The target was a cobalamin B12-binding domain-containing protein from Priestia, possibly a single domain of it: MLQRNRALLFCIEGEEHYLGIKMIAGLMREQGWEVKNLGANLPLPFALKSIERWDPDVVYLSISQVQLLPDLQKYIAEIESMPQHPLVLVGSRLLNTHDLSASGSSKIIFINHIQAFKD

The starting design was an 81-residue minibinder: MTARFERDPDGRYALVIRARNLSEAARVYRLVLEGPGVAIRYRALPDGSWEIRVYFRDAGDEAEARRLSSELLAYVEERLR

Computed backbone of the complex, before any changes:
Amino acid sequence: MLQRNRALLFCIEGEEHYLGIKMIAGLMREQGWEVKNLGANLPLPFALKSIERWDPDVVYLSISQVQLLPDLQKYIAEIESMPQHPLVLVGSRLLNTHDLSASGSSKIIFINHIQAFKD
Amino acid sequence: MTARFERDPDGRYALVIRARNLSEAARVYRLVLEGPGVAIRYRALPDGSWEIRVYFRDAGDEAEARRLSSELLAYVEERLR
């Protein structure tokens, strides 16, 4: 059976720091992933439509501002309710300075280093 | 892929799957969602592998939890071929 390796990357609405997802997109493409990088400041309805239409295996959300954490939880909850069930990753510099376990989902993974994308 | 059966400190039984990389982890994740688990947790490990934990709700005893775990693991392994 053919397995697609599709990754959808974006910054949630209000987040303008896009260089991190640009780097991650490049690394994933080097590993053979098909990547759609939707850039910064992506509204939730558009993110959900993109997931529905493209059916990614992985969704990578970027956030660097602590005031956006409540919005992040909303993105995660809505994505987890979709029948596509992509694996959700969160990339954030906040992982070095904050406990994000209170974001509420047992399915969340917080990535702040490149090694997670090797192989 | 490797797997083990475990009882966590909070008393729940879990099937713990170690996926070699993110691609395998994403495939395993979608497959375990089809099974009898009530909660799924996943995290990246320092060596680039991924850990996926599938918890079983009310496996009144260890034998039932082990049976569910074995059935789910066989299902996942067949689909990853």
């Amino acid at each position: 059976m053919l397995q697609r390796n599709r990754a959808l990357l974006f910054c949630i609405e209000g987040e303008e720091h896009y260089l991190g997802i640009k780097m991650i997109a490049g690394l994933m493409r080097e590993q053979g992933w098909e990547v759609k990088n939707l850039g910064a400041n992506l509204p939730l309805p558009f993110a959900l439509k993109s997931i529905e239409r493209w059916d990614p295996d992985v969704v990578y959300l970027s956030i660097s501002q602590v005031q956006l954490l409540p919005d992040l939880q909303k993105y995660i909850a809505e994505i987890e309710s979709m029948p596509q069930h992509p694996l959700v990753l969160v990339g954030s510099r906040l992982l070095n300075t904050h406990d994000l376990s209170a974001s509420g989902s047992s399915k969340i993974i917080f990535i702040n280093h490149i090694q997670a994308f090797k192989d | 892929m490797t797997a083990r059966f475990e009882r966590d400190p909070d008393g729940r039984y879990a099937l713990v799957i170690r996926a070699r990389n993110l691609s395998e982890a994403a495939r395993v994740y979608r497959l375990v969602l089809e099974g009898p688990g009530v909660a799924i947790r996943y995290r990246a490990l320092p060596d680039g592998s991924w850990e996926i934990r599938v918890y079983f709700r009310d496996a009144g005893d260890e034998a039932e939890a082990r049976r569910l775990s074995s059935e789910l693991l066989a299902y996942v392994e067949e689909r990853l071929r």

The site centred on hydrophobic target strand residues, including V58, L87, L89 and I109, along with W33 and F117. Target loops added the acidic D55 and D57, the stretch from Q84 to P86, and S106 and K107. The binder met this surface mainly with its first helix and third strand.

All structures and outcomes here were computed, not measured. Each candidate was made from the best design so far, called the baseline, and compared with it.

## Candidate 1: R43E

By the model's reckoning, the R43E variant was about as good a binder as the baseline. On the binder's third strand, arginine had only grazed target I109, whereas glutamate packed against it. Charge seemed to matter little here, and the mutation was not kept.

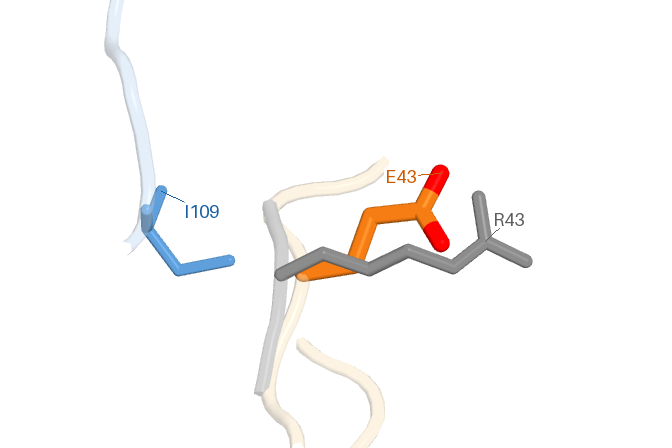
R43E beside target I109, with the old side chain gray, the new one orange and the target blue. These views use one predicted model apiece and draw its polar contacts as dashes; the description keeps to bonds found in a majority of the models.

## Candidate 2: R27M

Judged against the baseline, R27M conferred no real change in predicted binding. In the binder's first helix, R27 had packed against target Q3 and hydrogen-bonded to it. Methionine lost the bond but lay against both Q3 and M1, perhaps an even trade. R27 stayed.

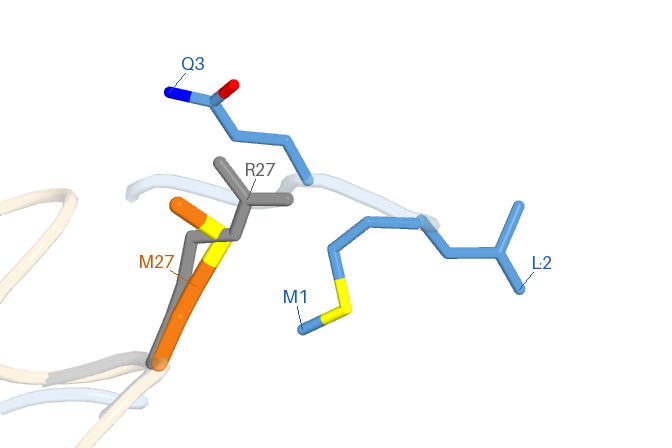
R27M with target M1, L2 and Q3.

## Candidate 3: Y29L

My read of the prediction for Y29L: probably a large loss in affinity. The tyrosine, on the first helix, had rested against target P86, L87 and K107. The variant could not be placed reliably, which suggested that the smaller leucine could not replace a broad ring spanning those residues. Y29 was retained.

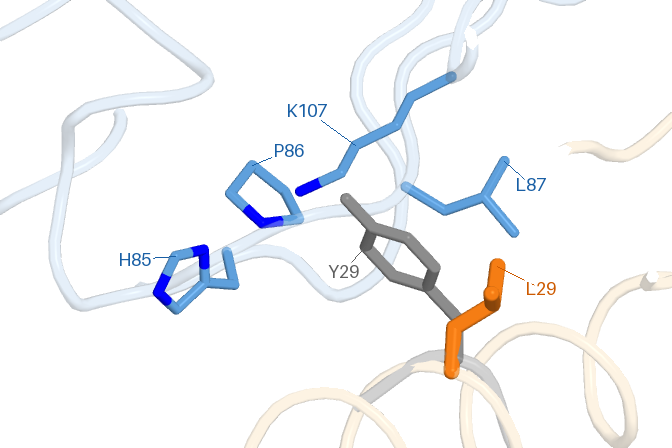
Y29L laid onto the earlier design's pose, with target H85, P86, L87 and K107.

## Candidate 4: S23G

Following S23G, the modelled complex showed improved binding. This first-helix serine had hydrogen-bonded to target N5, while glycine only brushed N5 and W33. Elsewhere, binder A44 gained contact with target A116, binder N21 left target D119, and binder R30 no longer sat near the like charge of target R4. Removing the side chain may have let the helix settle more favorably. S23G entered the baseline.

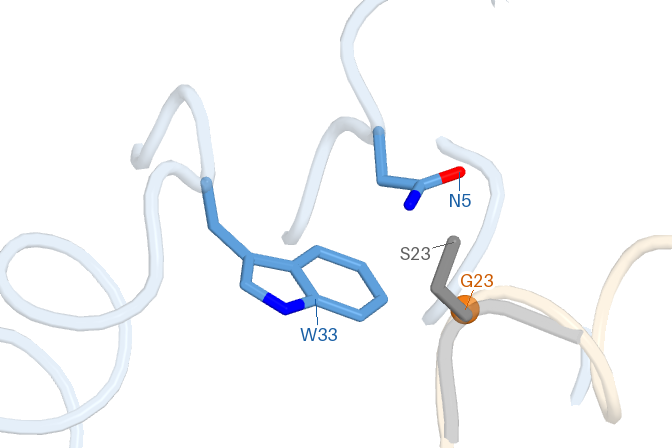
S23G with target N5 and W33.

## Candidate 5: A26Y

For A26Y, the model expected binding to fall sharply. The alanine had packed against target D57 and L87, and with tyrosine no dependable pose emerged. The first helix probably lay too close to the target here to admit a ring, so A26 stayed.

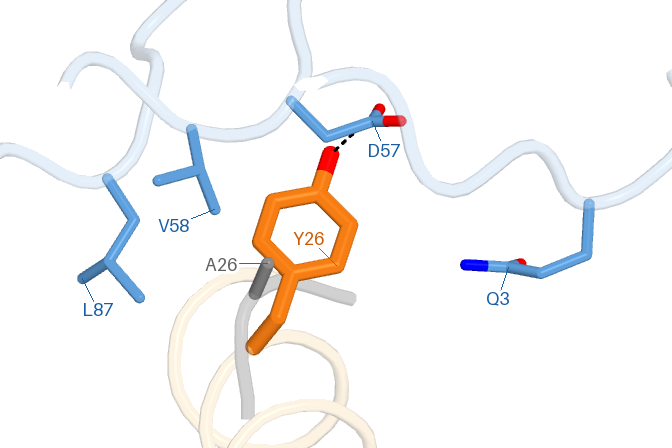
A26Y with target Q3, D57, V58 and L87.

## Candidate 6: L22Y

Predicted binding after L22Y deteriorated greatly. The first-helix leucine had nestled among target W33, V58, L87, L89 and F117. The variant had no convincing placement, plausibly because tyrosine brought excess bulk and a polar hydroxyl into a hydrophobic pocket. It was discarded.

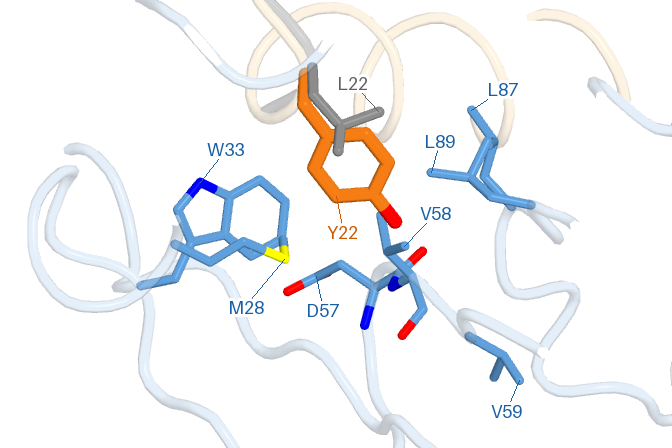
L22Y laid onto the earlier design's pose, with target residues including W33, V58, L87 and L89.

## Candidate 7: A44P

By the model's reckoning, the A44P variant was a stronger binder than the baseline. On the third strand, alanine had touched target A116, and proline packed against F110 instead. Its ring offered more nonpolar surface and a more restricted backbone, either of which might have helped. A44P was carried forward.

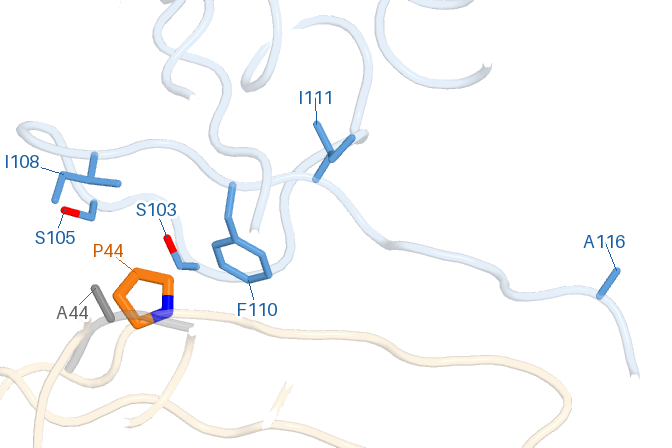
A44P with target residues including F110, I111 and A116.

## Candidate 8: Y42F

Judged against the baseline, Y42F conferred greatly diminished binding in the model. The third-strand tyrosine had packed against target L87 and H113 and hydrogen-bonded to the backbone of V88. Phenylalanine contacted L87 and I109 but had no hydroxyl for that bond. The pose shifted, and binder L33 met target K107. The hydroxyl apparently helped hold the strand in place, and Y42 stayed.

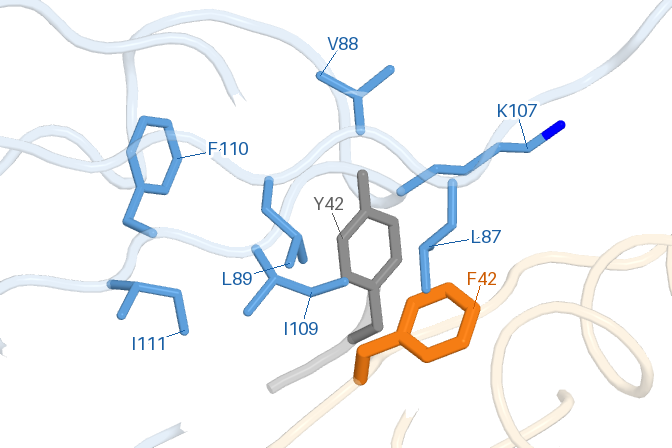
Y42F with target residues including L87, V88, K107 and I109.

## Candidate 9: A26P/R27E

My read of the prediction for A26P/R27E: probably a large drop in affinity. Binder A26 had lain against target D57 and L87, and binder R27 now hydrogen-bonded to target N5. The variant yielded no trustworthy pose. Proline may have distorted the helix, or glutamate may have been repelled by the acidic loop, but the effects could not be separated. Neither mutation was kept.

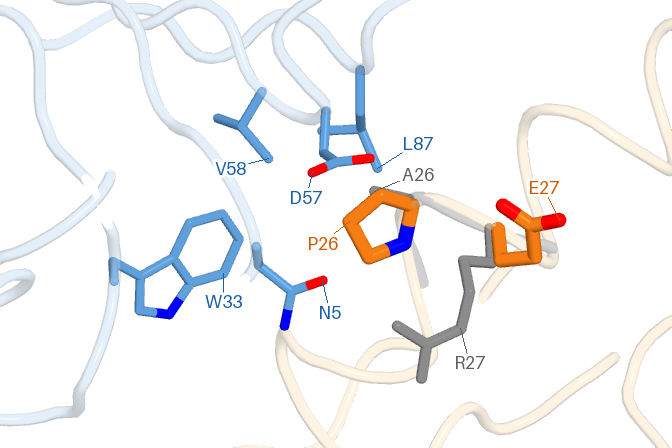
A26P/R27E laid onto the earlier design's pose, with target N5, W33, D57, V58 and L87.

## Candidate 10: E34R

Following E34R, the complex showed essentially unchanged computed binding. Neither side chain at this first-helix position made lasting contact with the target, which may explain why the charge reversal was tolerated even though the pose moved. The baseline stood.

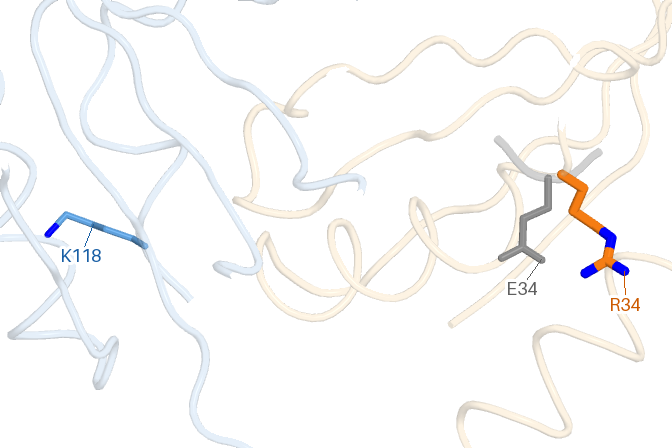
E34R with target K118.

## Candidate 11: G23P/V38W

For G23P/V38W, the model expected binding to fall steeply. Proline pressed against target W33, which glycine had only skimmed, while third-strand position 38 made no persistent contact before or after. The binder shifted, losing A26's packing with target L87, R27's bond to target N5 and R30's packing with target H85. Proline may have displaced the helix, though an indirect effect of tryptophan was also possible. Both were dropped.

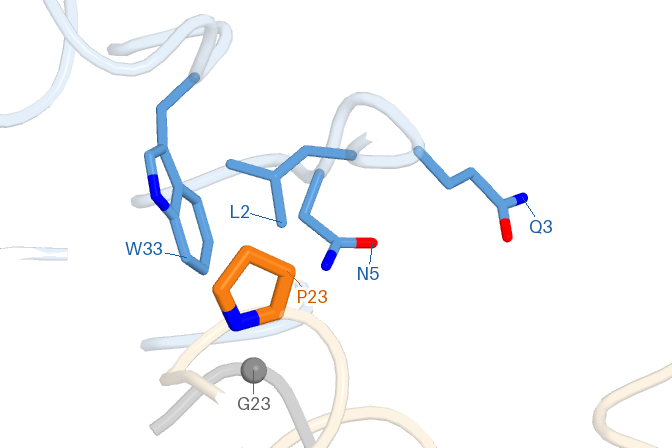
G23P with target L2, Q3, N5 and W33.

## Candidate 12: L22V

Predicted binding after L22V deteriorated. Leucine had reached target W33, V58, L87 and L89, but valine reached only W33. It was probably too short to fill the pocket that tyrosine had seemed to overfill. L22 remained.

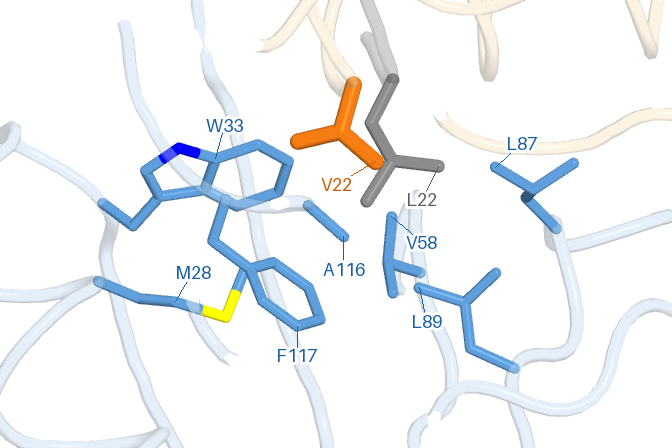
L22V with target residues including W33, V58, L87 and L89.

## Candidate 13: I40V

By the model's reckoning, the I40V variant bound more strongly than the baseline. The third-strand isoleucine had grazed target H113 and Q115, and valine, in a shifted pose, grazed K107. Binder Y29 gained packing with target H85, and binder W50 with target A116, while binder R30 lost its salt bridge to D57 and its contact with H85. These mixed changes did not clearly explain the gain. I40V joined the baseline.

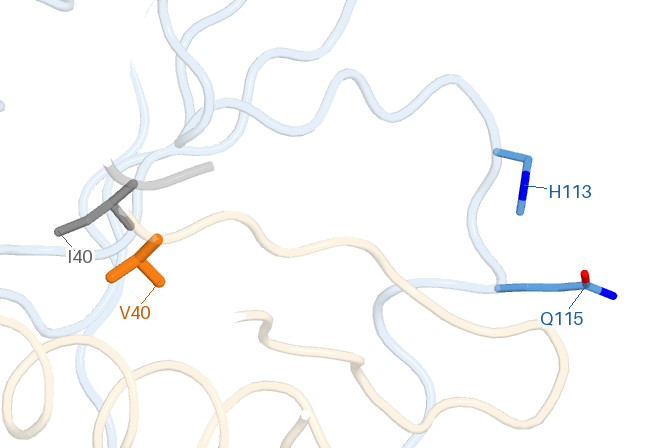
I40V with target H113 and Q115.

## Candidate 14: L33S/L72T

Judged against the baseline, L33S/L72T conferred improved predicted binding. In the first helix, serine packed against target H85 as leucine had, and position 72, in the second helix, had no stable target contact either way. Binder P44 lost contact with target I111, and binder W50 with target A116. Both mutations made the binder more polar, but the contacts did not account for the result, and neither could be credited alone. Both were carried forward.

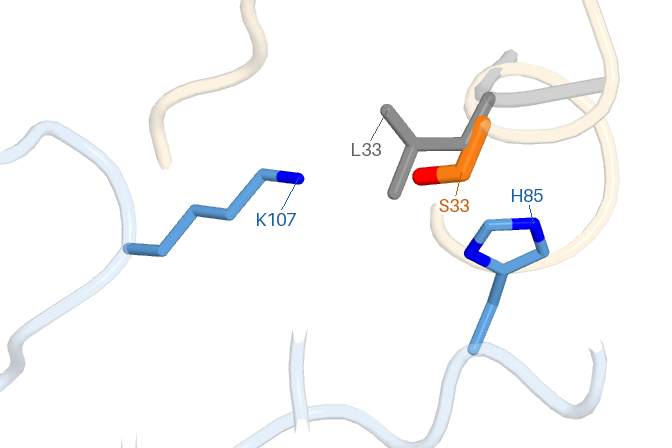
L33S with target H85 and K107.

## Candidate 15: Y42K

My read of the prediction for Y42K: probably a loss in affinity. In this baseline, tyrosine packed against target L87, V88, K107 and I109 and hydrogen-bonded to the backbones of V88 and K107. Lysine still touched L87 and I109 and formed a salt bridge with target E80, which apparently did not repay the lost ring and backbone bonds. Y42 was retained.

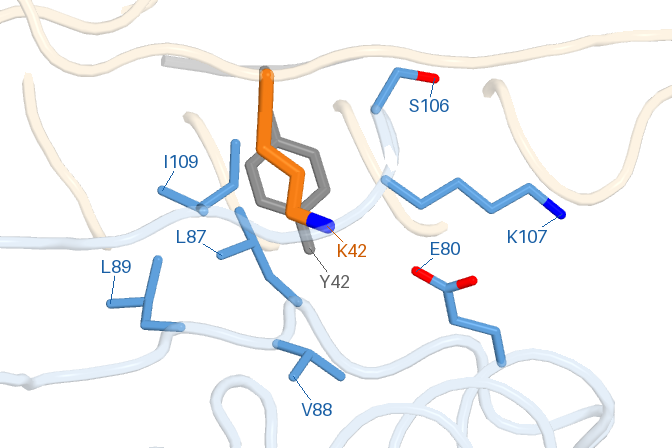
Y42K with target residues including E80, L87, V88, K107 and I109.

## Candidate 16: L22V

Following L22V on the updated baseline, the modelled complex showed severely impaired binding. Valine kept leucine's contacts with target W33 and F117 but lost V58, L87 and L89. Binder W50 picked up L87, seemingly too little to compensate for an underfilled pocket. The mutation was again set aside.

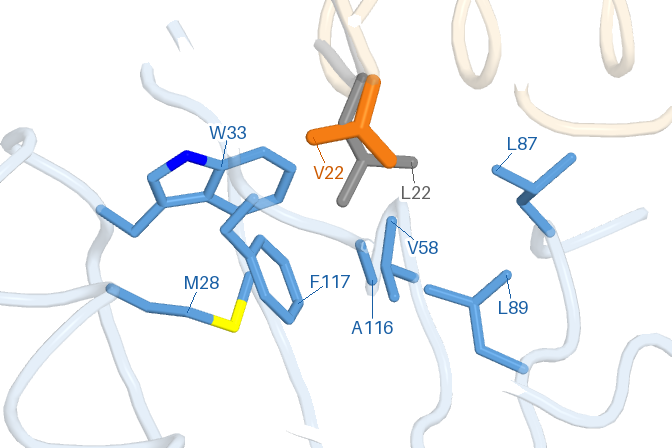
L22V with target residues including W33, V58, L87, L89 and F117.

## Candidate 17: R30Y/V40R

For R30Y/V40R, the model expected binding to fall a long way. From the first helix, R30 had formed a salt bridge with target D55, hydrogen-bonded to the backbones of P56 and Q84, and leaned on H85. Binder V40 had made a backbone hydrogen bond to target S106. The variant found no reliable pose. Losing the arginine's polar network was a plausible cause, but the long, charged side chain at 40 could also have contributed. Neither was kept.

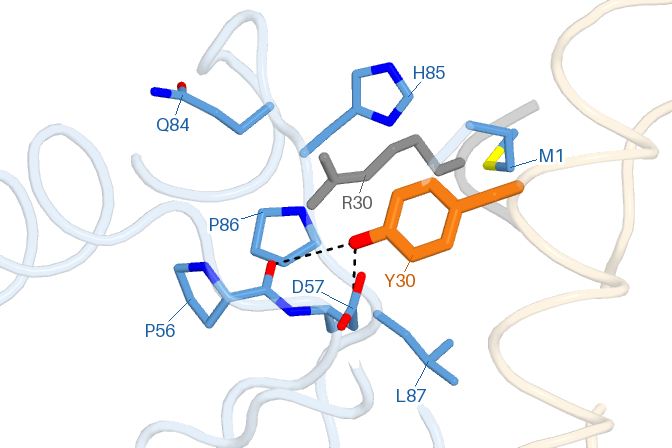
R30Y with target residues including P56, D57, Q84 and H85.

## Candidate 18: Y29N

Computed binding after Y29N deteriorated. Tyrosine had covered target H85, P86, L87 and K107 and hydrogen-bonded to K107. Asparagine made only a hydrogen bond to the H85 backbone, while binder R30 gained one to the backbone of target D55. As with leucine, a smaller side chain seemed unable to replace the ring's packing. Y29 stayed.

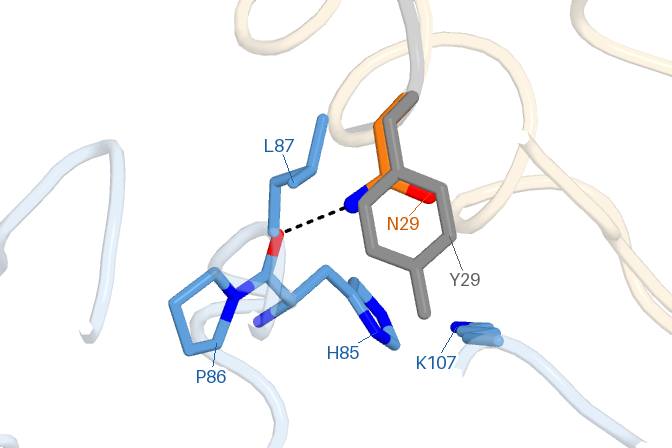
Y29N with target H85, P86, L87 and K107.

## The resulting design

The best design was candidate 14, carrying S23G/L33S/I40V/A44P/L72T: MTARFERDPDGRYALVIRARNLGEAARVYRLVSEGPGVAVRYRPLPDGSWEIRVYFRDAGDEAEARRLSSETLAYVEERLR

It was predicted to bind far better than the starting design, and its interface was modelled with confidence.

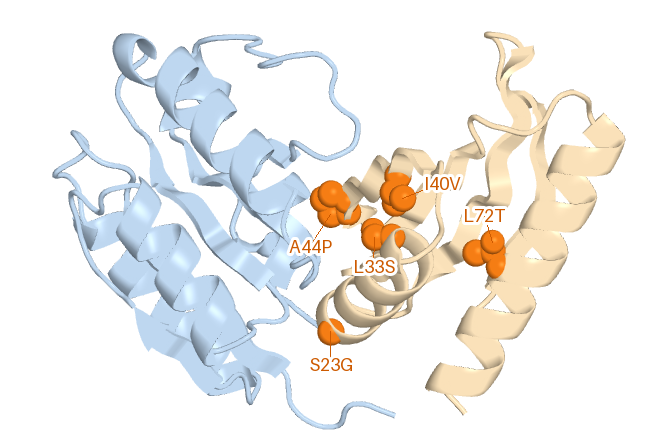
The whole final complex, with the target pale blue, the binder pale orange and side chains that differ from the start as orange spheres.

The predictions favored an interface carried by binder L22, A26, Y29 and Y42. Position 22 suited leucine, which fitted among target W33, V58, L87, L89 and F117, and position 26 suited the small alanine. Tyrosine was preferred at 29 for its apparent breadth of packing, and at 42, where its hydroxyl could reach the target backbone. Arginine at 30 complemented target D55 and the neighbouring loop backbones, although it was never mutated alone.

Predicted gains came around these anchors, from glycine at 23, valine at 40, proline at 44 and the L33S/L72T pair, while charge reversals at 34 and 43 made little difference. The predictions argued against resizing L22, adding bulk at 26, or giving up either anchoring tyrosine's ring or the hydroxyl at 42. More tentatively, since they were tested only alongside other mutations, prolines in the first helix were also disfavored.